Side-chain swaps in a nanobody against a sigma factor-like protein

The target is a sigma factor-like helix-turn-helix DNA-binding protein from an uncultured Clostridium species, possibly a single domain of it. The site is almost entirely helical and mixes hydrophobic side chains with acidic and basic ones.

Target sequence: MSKSGLSYTSGFMIGSMSNRKKIEESLYFSGVDKLDLLLDIDLLLMEAKLTERQKEVVALYFFNQCTQEEVSEVLRISQQAVLDHIKKTKTKIQKVIDVWRGKDEQYNR

The binder is a 125-residue nanobody, initially with no well-defined position on the target.

Starting sequence: QVQLQESGGGLVQAGGSLRLSCAASGHTLALYAYGWFRQAPGKEREFVGAIVWRNGRTSYADSVKDRFTISRDNAKNTVYLEMNNLKPEDTAVYYCAARLFEGYKLGSPEYYDYWGQGTQVTVSS

Co-folded model of the target and the binder:
């Protein structure tokens, strides 16, 4: 984990995923180091062990801000299946966050 | 799933130029970031550079950043590696790779899900 001792909530990280393009743009224009946050999002998604379909939903729904209907059209699956993938993805993210918070509470701030 | 096919490798004199191509096929190709890696005999696979398809953002290893350029062709689903001012130390098998998450850490090969079979580049002095 490349995190510098920050304590994350699942809501913060999901929100940061949805705001990822703006975070990236601030690095480009200002050179400001939101780099640790971007790296932690990357690590979180790798640790969540998402299925290939869940990764596609993350890219479309969270990163590109597509609606559930737009995701269903692109992936050619039902809107209910899109919703199910989003829910399972959030659950997997929460589990990783719970592990990270347990470690931070024990040793590091 | 993504399939990747490299082409354009070969023998070139030091100081010369070469352009590698990586043709991608499969589903949702625009969601991927595409990386170039290389491996010389007896050495570990080394990051060369990457491009994020959706916005064109590129990243390069320091050893190549002033000599190599990565670009894309939307109509052909192809990524290019333009290599200029080639040196003997650029001799390697060059691999194209793809990952779904464009993450900020584009240089780590463990994050790439799909790999081509490689193309040999040999730079003679």
């Amino acid at each position: 984990m490349s995190k510098s001792g920050l304590s994350y909530t699942s809501g913060f990280m999901i929100g940061s995923m949805s705001n990822r393009k703006k975070i990236e743009e601030s690095l480009y224009f200002s050179g400001v180091d939101k780099l640790d946050l971007l790296l932690d999002i990357d690590l979180l998604l790798m640790e969540a062990k998402l299925t290939e379909r869940q990764k596609e939903v993350v890219a479309l729904y969270f990163f590109n801000q597509c609606t559930q209907e737009e995701v269903s059209e692109v992936l050619r699956i039902s809107q209910q299946a899109v919703l199910d993938h989003i829910k399972k993805t959030k659950t997997k993210i929460q589990k990783v966050i719970d592990v990270w918070r347990g470690k931070d509470e024990q040793y590091n701030r | 799933q993504v399939q990747l096919q490299e082409s354009g490798g070969g023998l070139v004199q030091a100081g010369g130029s070469l352009r590698l191509s990586c043709a991608a096929s499969g589903h949702t190709l625009a969601l991927y970031a595409y990386g170039w890696f290389r491996q010389a005999p007896g050495k570990e696979r080394e990051f060369v550079g990457a491009i994020v398809w959706r916005n064109g953002r590129t990243s390069y290893a320091d050893s190549v950043k002033d000599r190599f350029t990565i670009s894309r062709d939307n109509a052909k689903n192809t990524v290019y590696l333009e290599m200029n001012n080639l040196k003997p130390e650029d001799t390697a098998v060059y691999y194209c790779a793809a990952r779904l998450f464009e993450g900020y850490k584009l240089g780590s090969p463990e994050y790439y899900d799909y790999w081509g079979q490689g193309t040999q580049v040999t730079v003679s002095s």

Every structure and binding outcome here is a computer prediction rather than a measurement. Residues are numbered sequentially along each chain, not by an antibody scheme. Each variant is built on and compared with the baseline, the best design so far. Swaps always refer to the binder.

1. Y32H in CDR1 and R57Q in CDR2 come together. With the starting design unplaced, neither old residue has contacts to describe. The modelled interface improves, and this variant becomes the baseline. The binder now takes up a definite position, although neither His32 nor Gln57 touches the target consistently. The effect may be indirect, and this comparison cannot divide the credit.

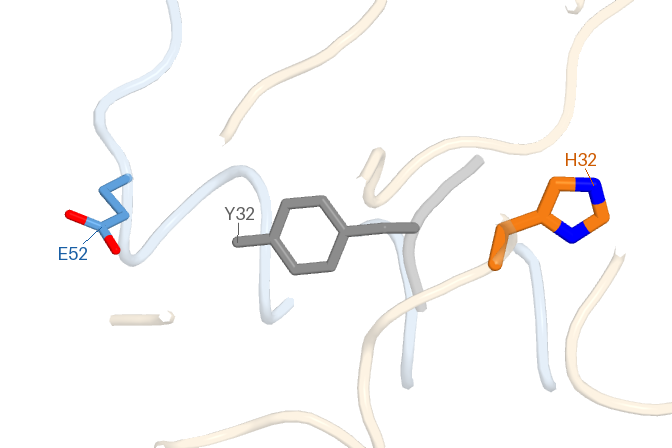
The Y32H swap with target Glu52, showing the old side chain in gray, the new one in orange and the target in blue. Dashes in these pictures mark polar contacts in a single prediction; the discussion ignores those that don't recur across predictions.

2. E102Y and Y111H both alter CDR3, where Glu102 lies against target Arg20 and Phe63, and Tyr111 against target Asp42 and Met46. The result is a large predicted loss, so the baseline stays. The model can no longer place the binder reliably. Removing a negative charge beside an arginine could be responsible, as could shrinking the ring at 111, or both.

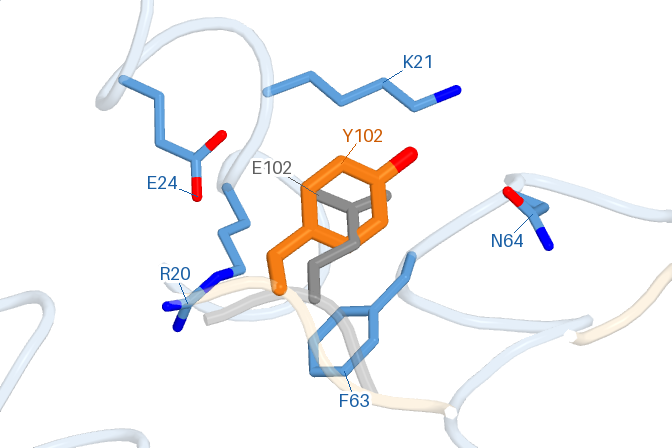
The E102Y swap with target Arg20, Lys21, Glu24, Phe63 and Asn64.

3. F101E replaces a CDR3 ring that nestles among target Leu45, Lys55, Val58 and Phe63. Predicted affinity decreases sharply, and the swap is dropped. No dependable binding arrangement remains. Despite the nearby lysine, this pocket is mostly hydrophobic, and a carboxylate would probably give up its water there with little in return.

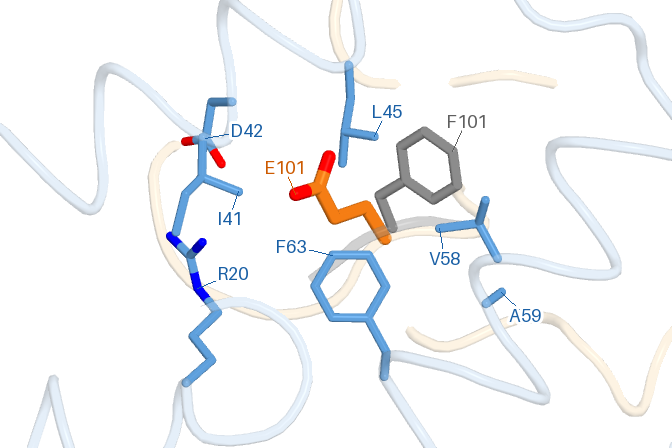
The F101E variant overlaid on the earlier design's pose, with target Arg20, Ile41, Asp42, Leu45, Val58, Ala59 and Phe63.

4. Y104V changes a CDR3 tyrosine that rests on target Leu35 and Leu39 and makes a backbone hydrogen bond to target Asp42. The modelled interaction gets much stronger, making this the new baseline. Val104 keeps those contacts and adds target Leu38. A compact, branched hydrophobic group seems to fit this leucine cluster better than a long ring does.

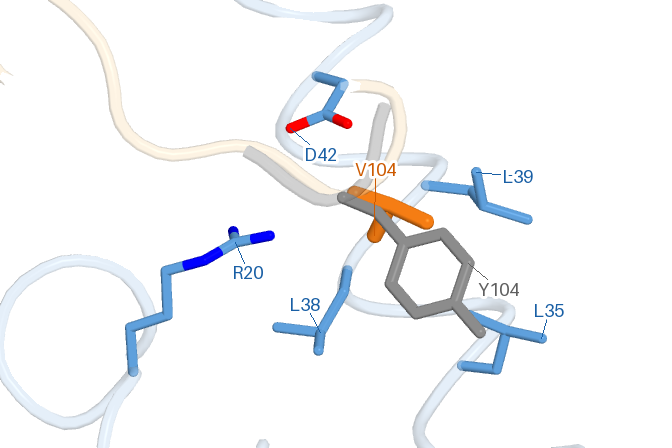
The Y104V swap with target Arg20, Leu35, Leu38, Leu39 and Asp42.

5. L100I is paired with Y111H. In CDR3, Leu100 lies along target Lys55 and Glu56, while Tyr111 covers target Asp42 and Met46. The pair is expected to hurt badly and is not kept. The binder's position becomes uncertain. Isoleucine branches closer to the backbone than leucine and may fit poorly, but Y111H is common to this variant and variant 2, so it could account for both results.

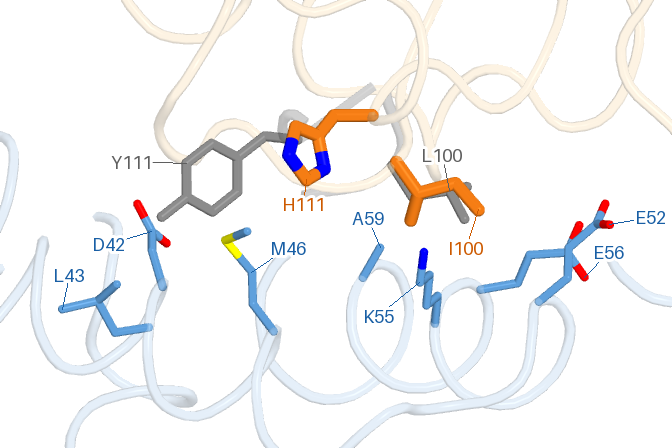
The L100I and Y111H swaps with target Asp42, Leu43, Met46, Glu52, Lys55, Glu56 and Ala59.

6. L100Q alone puts a polar amide in place of the leucine beside target Lys55 and Glu56. The modelled interface deteriorates severely, and Leu100 stays. The variant finds no settled position. Charged neighbours might seem to invite a polar partner, but lysine and glutamate also have hydrocarbon stems, and these are probably what leucine rests on.

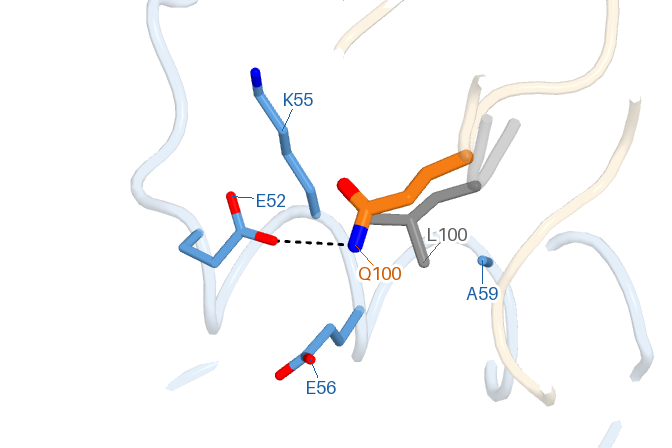
The L100Q swap with target Glu52, Lys55, Glu56 and Ala59.

7. Y114F removes the hydroxyl from a CDR3 tyrosine that hydrogen-bonds to target Glu52 and Glu56 and also leans on Glu52. Predicted affinity is essentially unchanged, and the baseline keeps tyrosine. Phe114 holds the contact with Glu52 without the hydrogen bonds, while binder His27 gains one to the backbone of target Val74. Either the lost bonds are worth little, as is common where water competes, or the new one compensates.

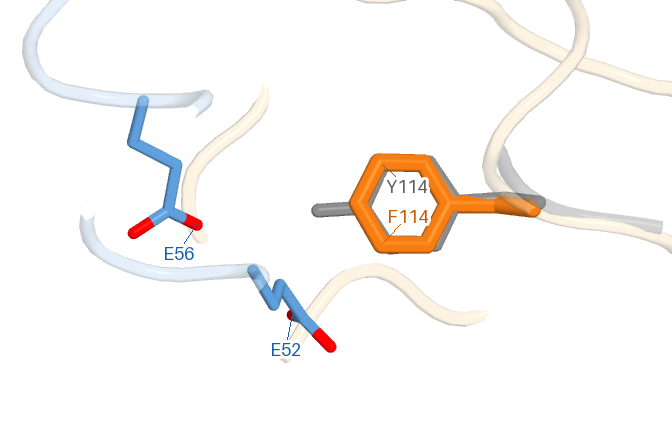
The Y114F swap with target Glu52 and Glu56.

8. F101L exchanges the ring among target Leu45, Lys55, Val58 and Phe63 for a smaller aliphatic group. This brings a predicted gain and is carried into the baseline. Leu101 reaches the same residues, and binder Ala30 now meets target Glu56. Less bulk in the pocket may let the nanobody sit closer while keeping the hydrophobic contact.

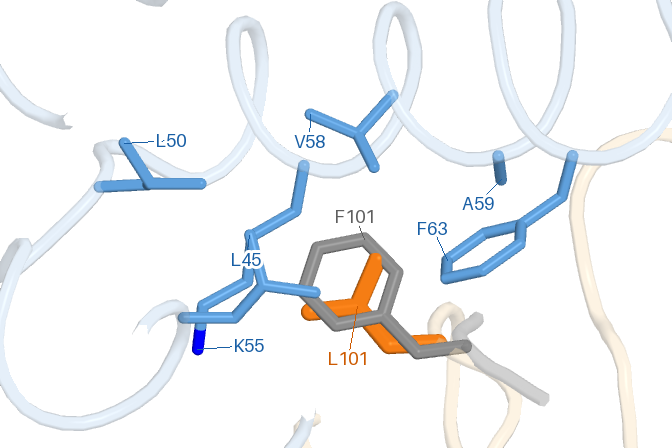
The F101L swap with target Leu45, Leu50, Lys55, Val58, Ala59 and Phe63.

9. L100G deletes the side chain that lies along target Lys55 and Glu56. The modelled interaction gets far weaker, and the swap is discarded. The model cannot settle on a placement. Glycine removes the packing surface and may also loosen the loop. Together with L100Q, this suggests that the position needs hydrophobic bulk.

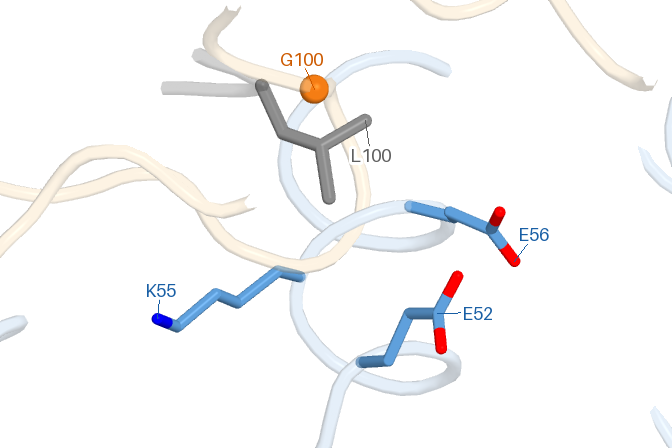
The L100G variant overlaid on the earlier design's pose, with target Glu52, Lys55 and Glu56.

10. Y111L substitutes leucine for the ring spanning target Asp42 and Met46. Predicted affinity decreases, so Tyr111 remains. Leu111 still touches Met46 but no longer reaches Asp42. Hydrophobicity alone appears insufficient here, and tyrosine's length and broad face probably cover the helix better.

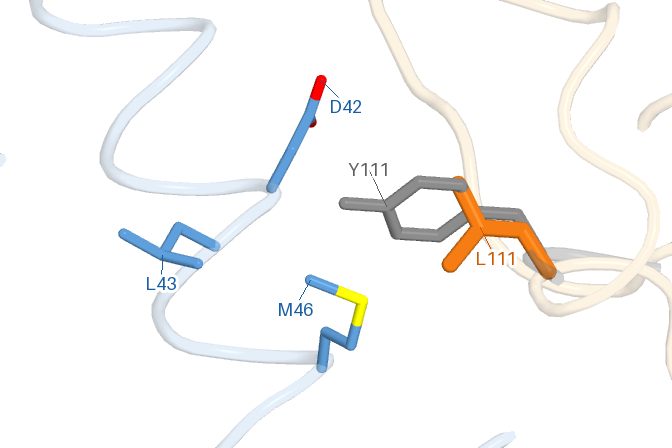
The Y111L swap with target Asp42, Leu43 and Met46.

11. D113N neutralizes a CDR3 aspartate that forms a salt bridge with target Lys55. A large predicted loss follows, and the baseline is retained. Asn113 only grazes the lysine, and a new contact between binder Lys105 and target Leu39 does not make up for it. Because asparagine and aspartate are nearly the same shape, the charge is very likely what matters.

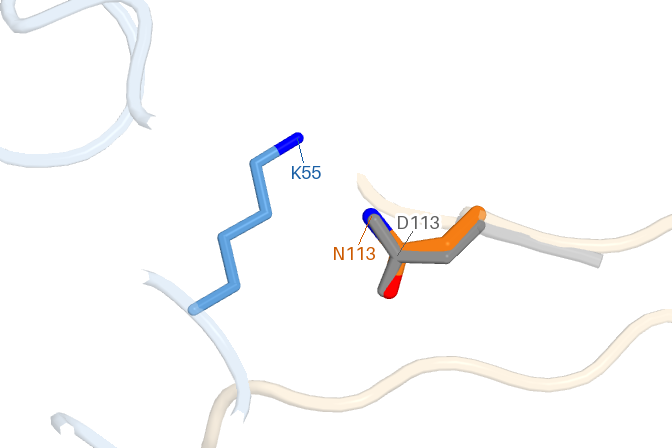
The D113N swap with target Lys55.

12. L101Y puts a hydroxyl-bearing ring where leucine meets target Leu45, Lys55, Val58 and Phe63. The modelled interface deteriorates markedly, so leucine stays. Tyr101 touches the same residues and binder Leu100 picks up target Ala59, but binder Ala30 leaves target Glu56. The larger group may push the binder out of its seat, and its hydroxyl may be poorly satisfied in a hydrophobic pocket.

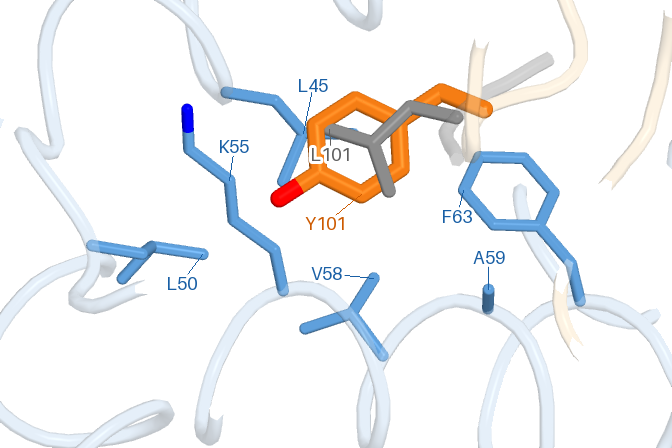
The L101Y swap with target Leu45, Leu50, Lys55, Val58, Ala59 and Phe63.

13. V104K brings a long, charged side chain to the place where valine touches target Leu35, Leu38 and Leu39 and bonds through its backbone to target Asp42. The swap is expected to hurt and is set aside. Lys104 preserves all these contacts, so they do not explain the result. Lysine's flexibility, or a charge held beside leucines, may be the cost.

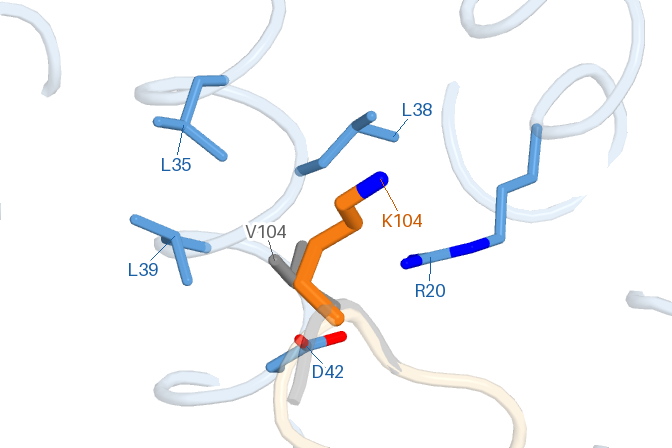
The V104K swap with target Arg20, Leu35, Leu38, Leu39 and Asp42.

14. H32Y and L101F restore two starting residues. His32 has no lasting target contact, whereas Leu101 sits among target Leu45, Lys55, Val58 and Phe63. Predicted affinity decreases steeply, and neither reversal is kept. The binder loses its defined position. Variant 4 is well placed and differs from this one only in having His32, so that histidine appears to matter, perhaps by supporting the shape of the loops.

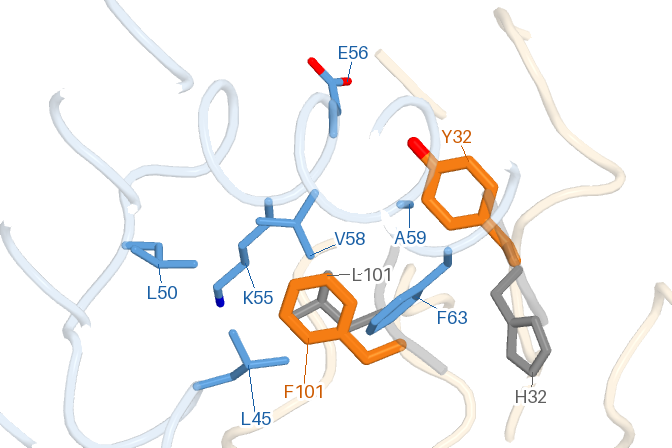
The L101F and H32Y swaps with target Leu45, Leu50, Lys55, Glu56, Val58, Ala59 and Phe63.

15. V104A trims the side chain facing target Leu35, Leu38 and Leu39 to a methyl group. The modelled interaction gets weaker, and valine stays. Ala104 keeps Leu39 and the backbone bond to target Asp42 but loses Leu35 and Leu38. Although binder Lys105 now touches Leu39 too, alanine seems too small to fill the cluster.

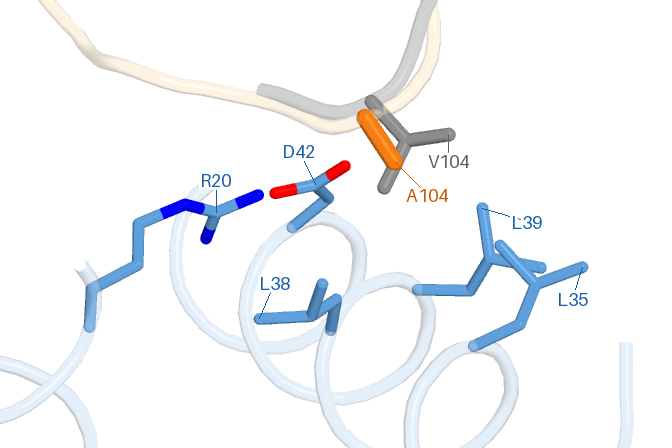
The V104A swap with target Arg20, Leu35, Leu38, Leu39 and Asp42.

16. V104Y returns tyrosine to valine's place against target Leu35, Leu38 and Leu39, this time with Leu101 present. The predicted loss is large, and the baseline stands. Tyr104 keeps the backbone bond to target Asp42 and adds a hydrogen bond to target Glu24, but leaves Leu35. Binder His27 and Tyr114 also gain hydrogen bonds, while binder Leu29, Ala30 and Tyr111 lose their packing against target Val74, Glu56 and Asp42, respectively. The ring appears to shift the whole interface, and the extra hydrogen bonds do not repay the poorer fit.

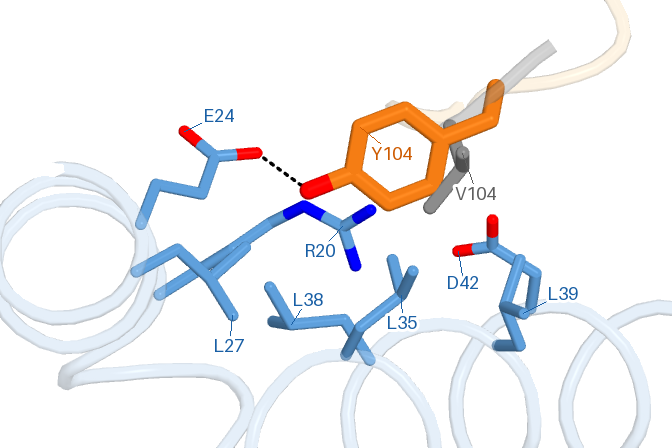
The V104Y swap with target Arg20, Glu24, Leu27, Leu35, Leu38, Leu39 and Asp42.

The best design overall is variant 8, which carries Y32H, R57Q, F101L and Y104V. Its interface is modelled with confidence, and it represents a large predicted gain over the start.

Final sequence: QVQLQESGGGLVQAGGSLRLSCAASGHTLALHAYGWFRQAPGKEREFVGAIVWRNGQTSYADSVKDRFTISRDNAKNTVYLEMNNLKPEDTAVYYCAARLLEGVKLGSPEYYDYWGQGTQVTVSS

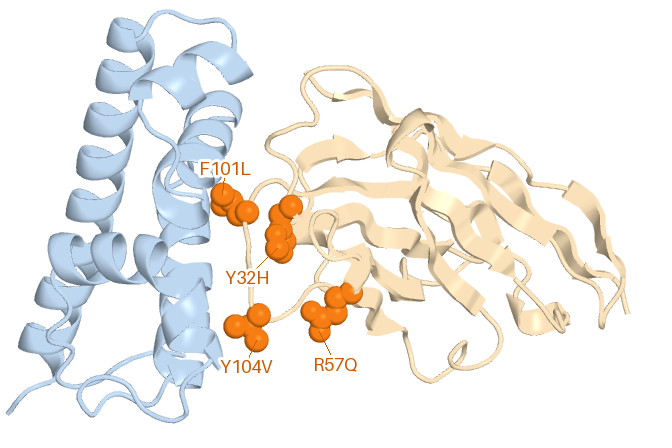
The final complex, with the target in pale blue, the binder in pale orange and the side chains that differ from the start as orange spheres.

For this target, the predictions favor an interface carried by CDR3, with hydrophobic side chains of the right size. Leu101 suits the pocket of target Leu45, Lys55, Val58 and Phe63, and Val104 suits target Leu35, Leu38 and Leu39 while its backbone bonds to target Asp42. Leu100 supplies hydrophobic bulk along target Lys55 and Glu56, and Tyr111 provides a broad ring over target Asp42 and Met46. Position 113 needs its negative charge opposite target Lys55. Glu102 forms a salt bridge with target Arg20, though it also lies near the like charge of target Glu24 and is never changed alone.

In CDR1, binder His27, Leu29 and Ala30 extend the interface to target Arg76, Val74, Glu56 and Leu60, and His32 is favored despite making no steady contact. The hydroxyl of Tyr114 appears dispensable. The predictions argue against rings or charges at 101 and 104, alanine at 104, glutamine or glycine at 100, leucine at 111 and a neutral amide at 113, and against trading a snug hydrophobic fit for extra hydrogen bonds.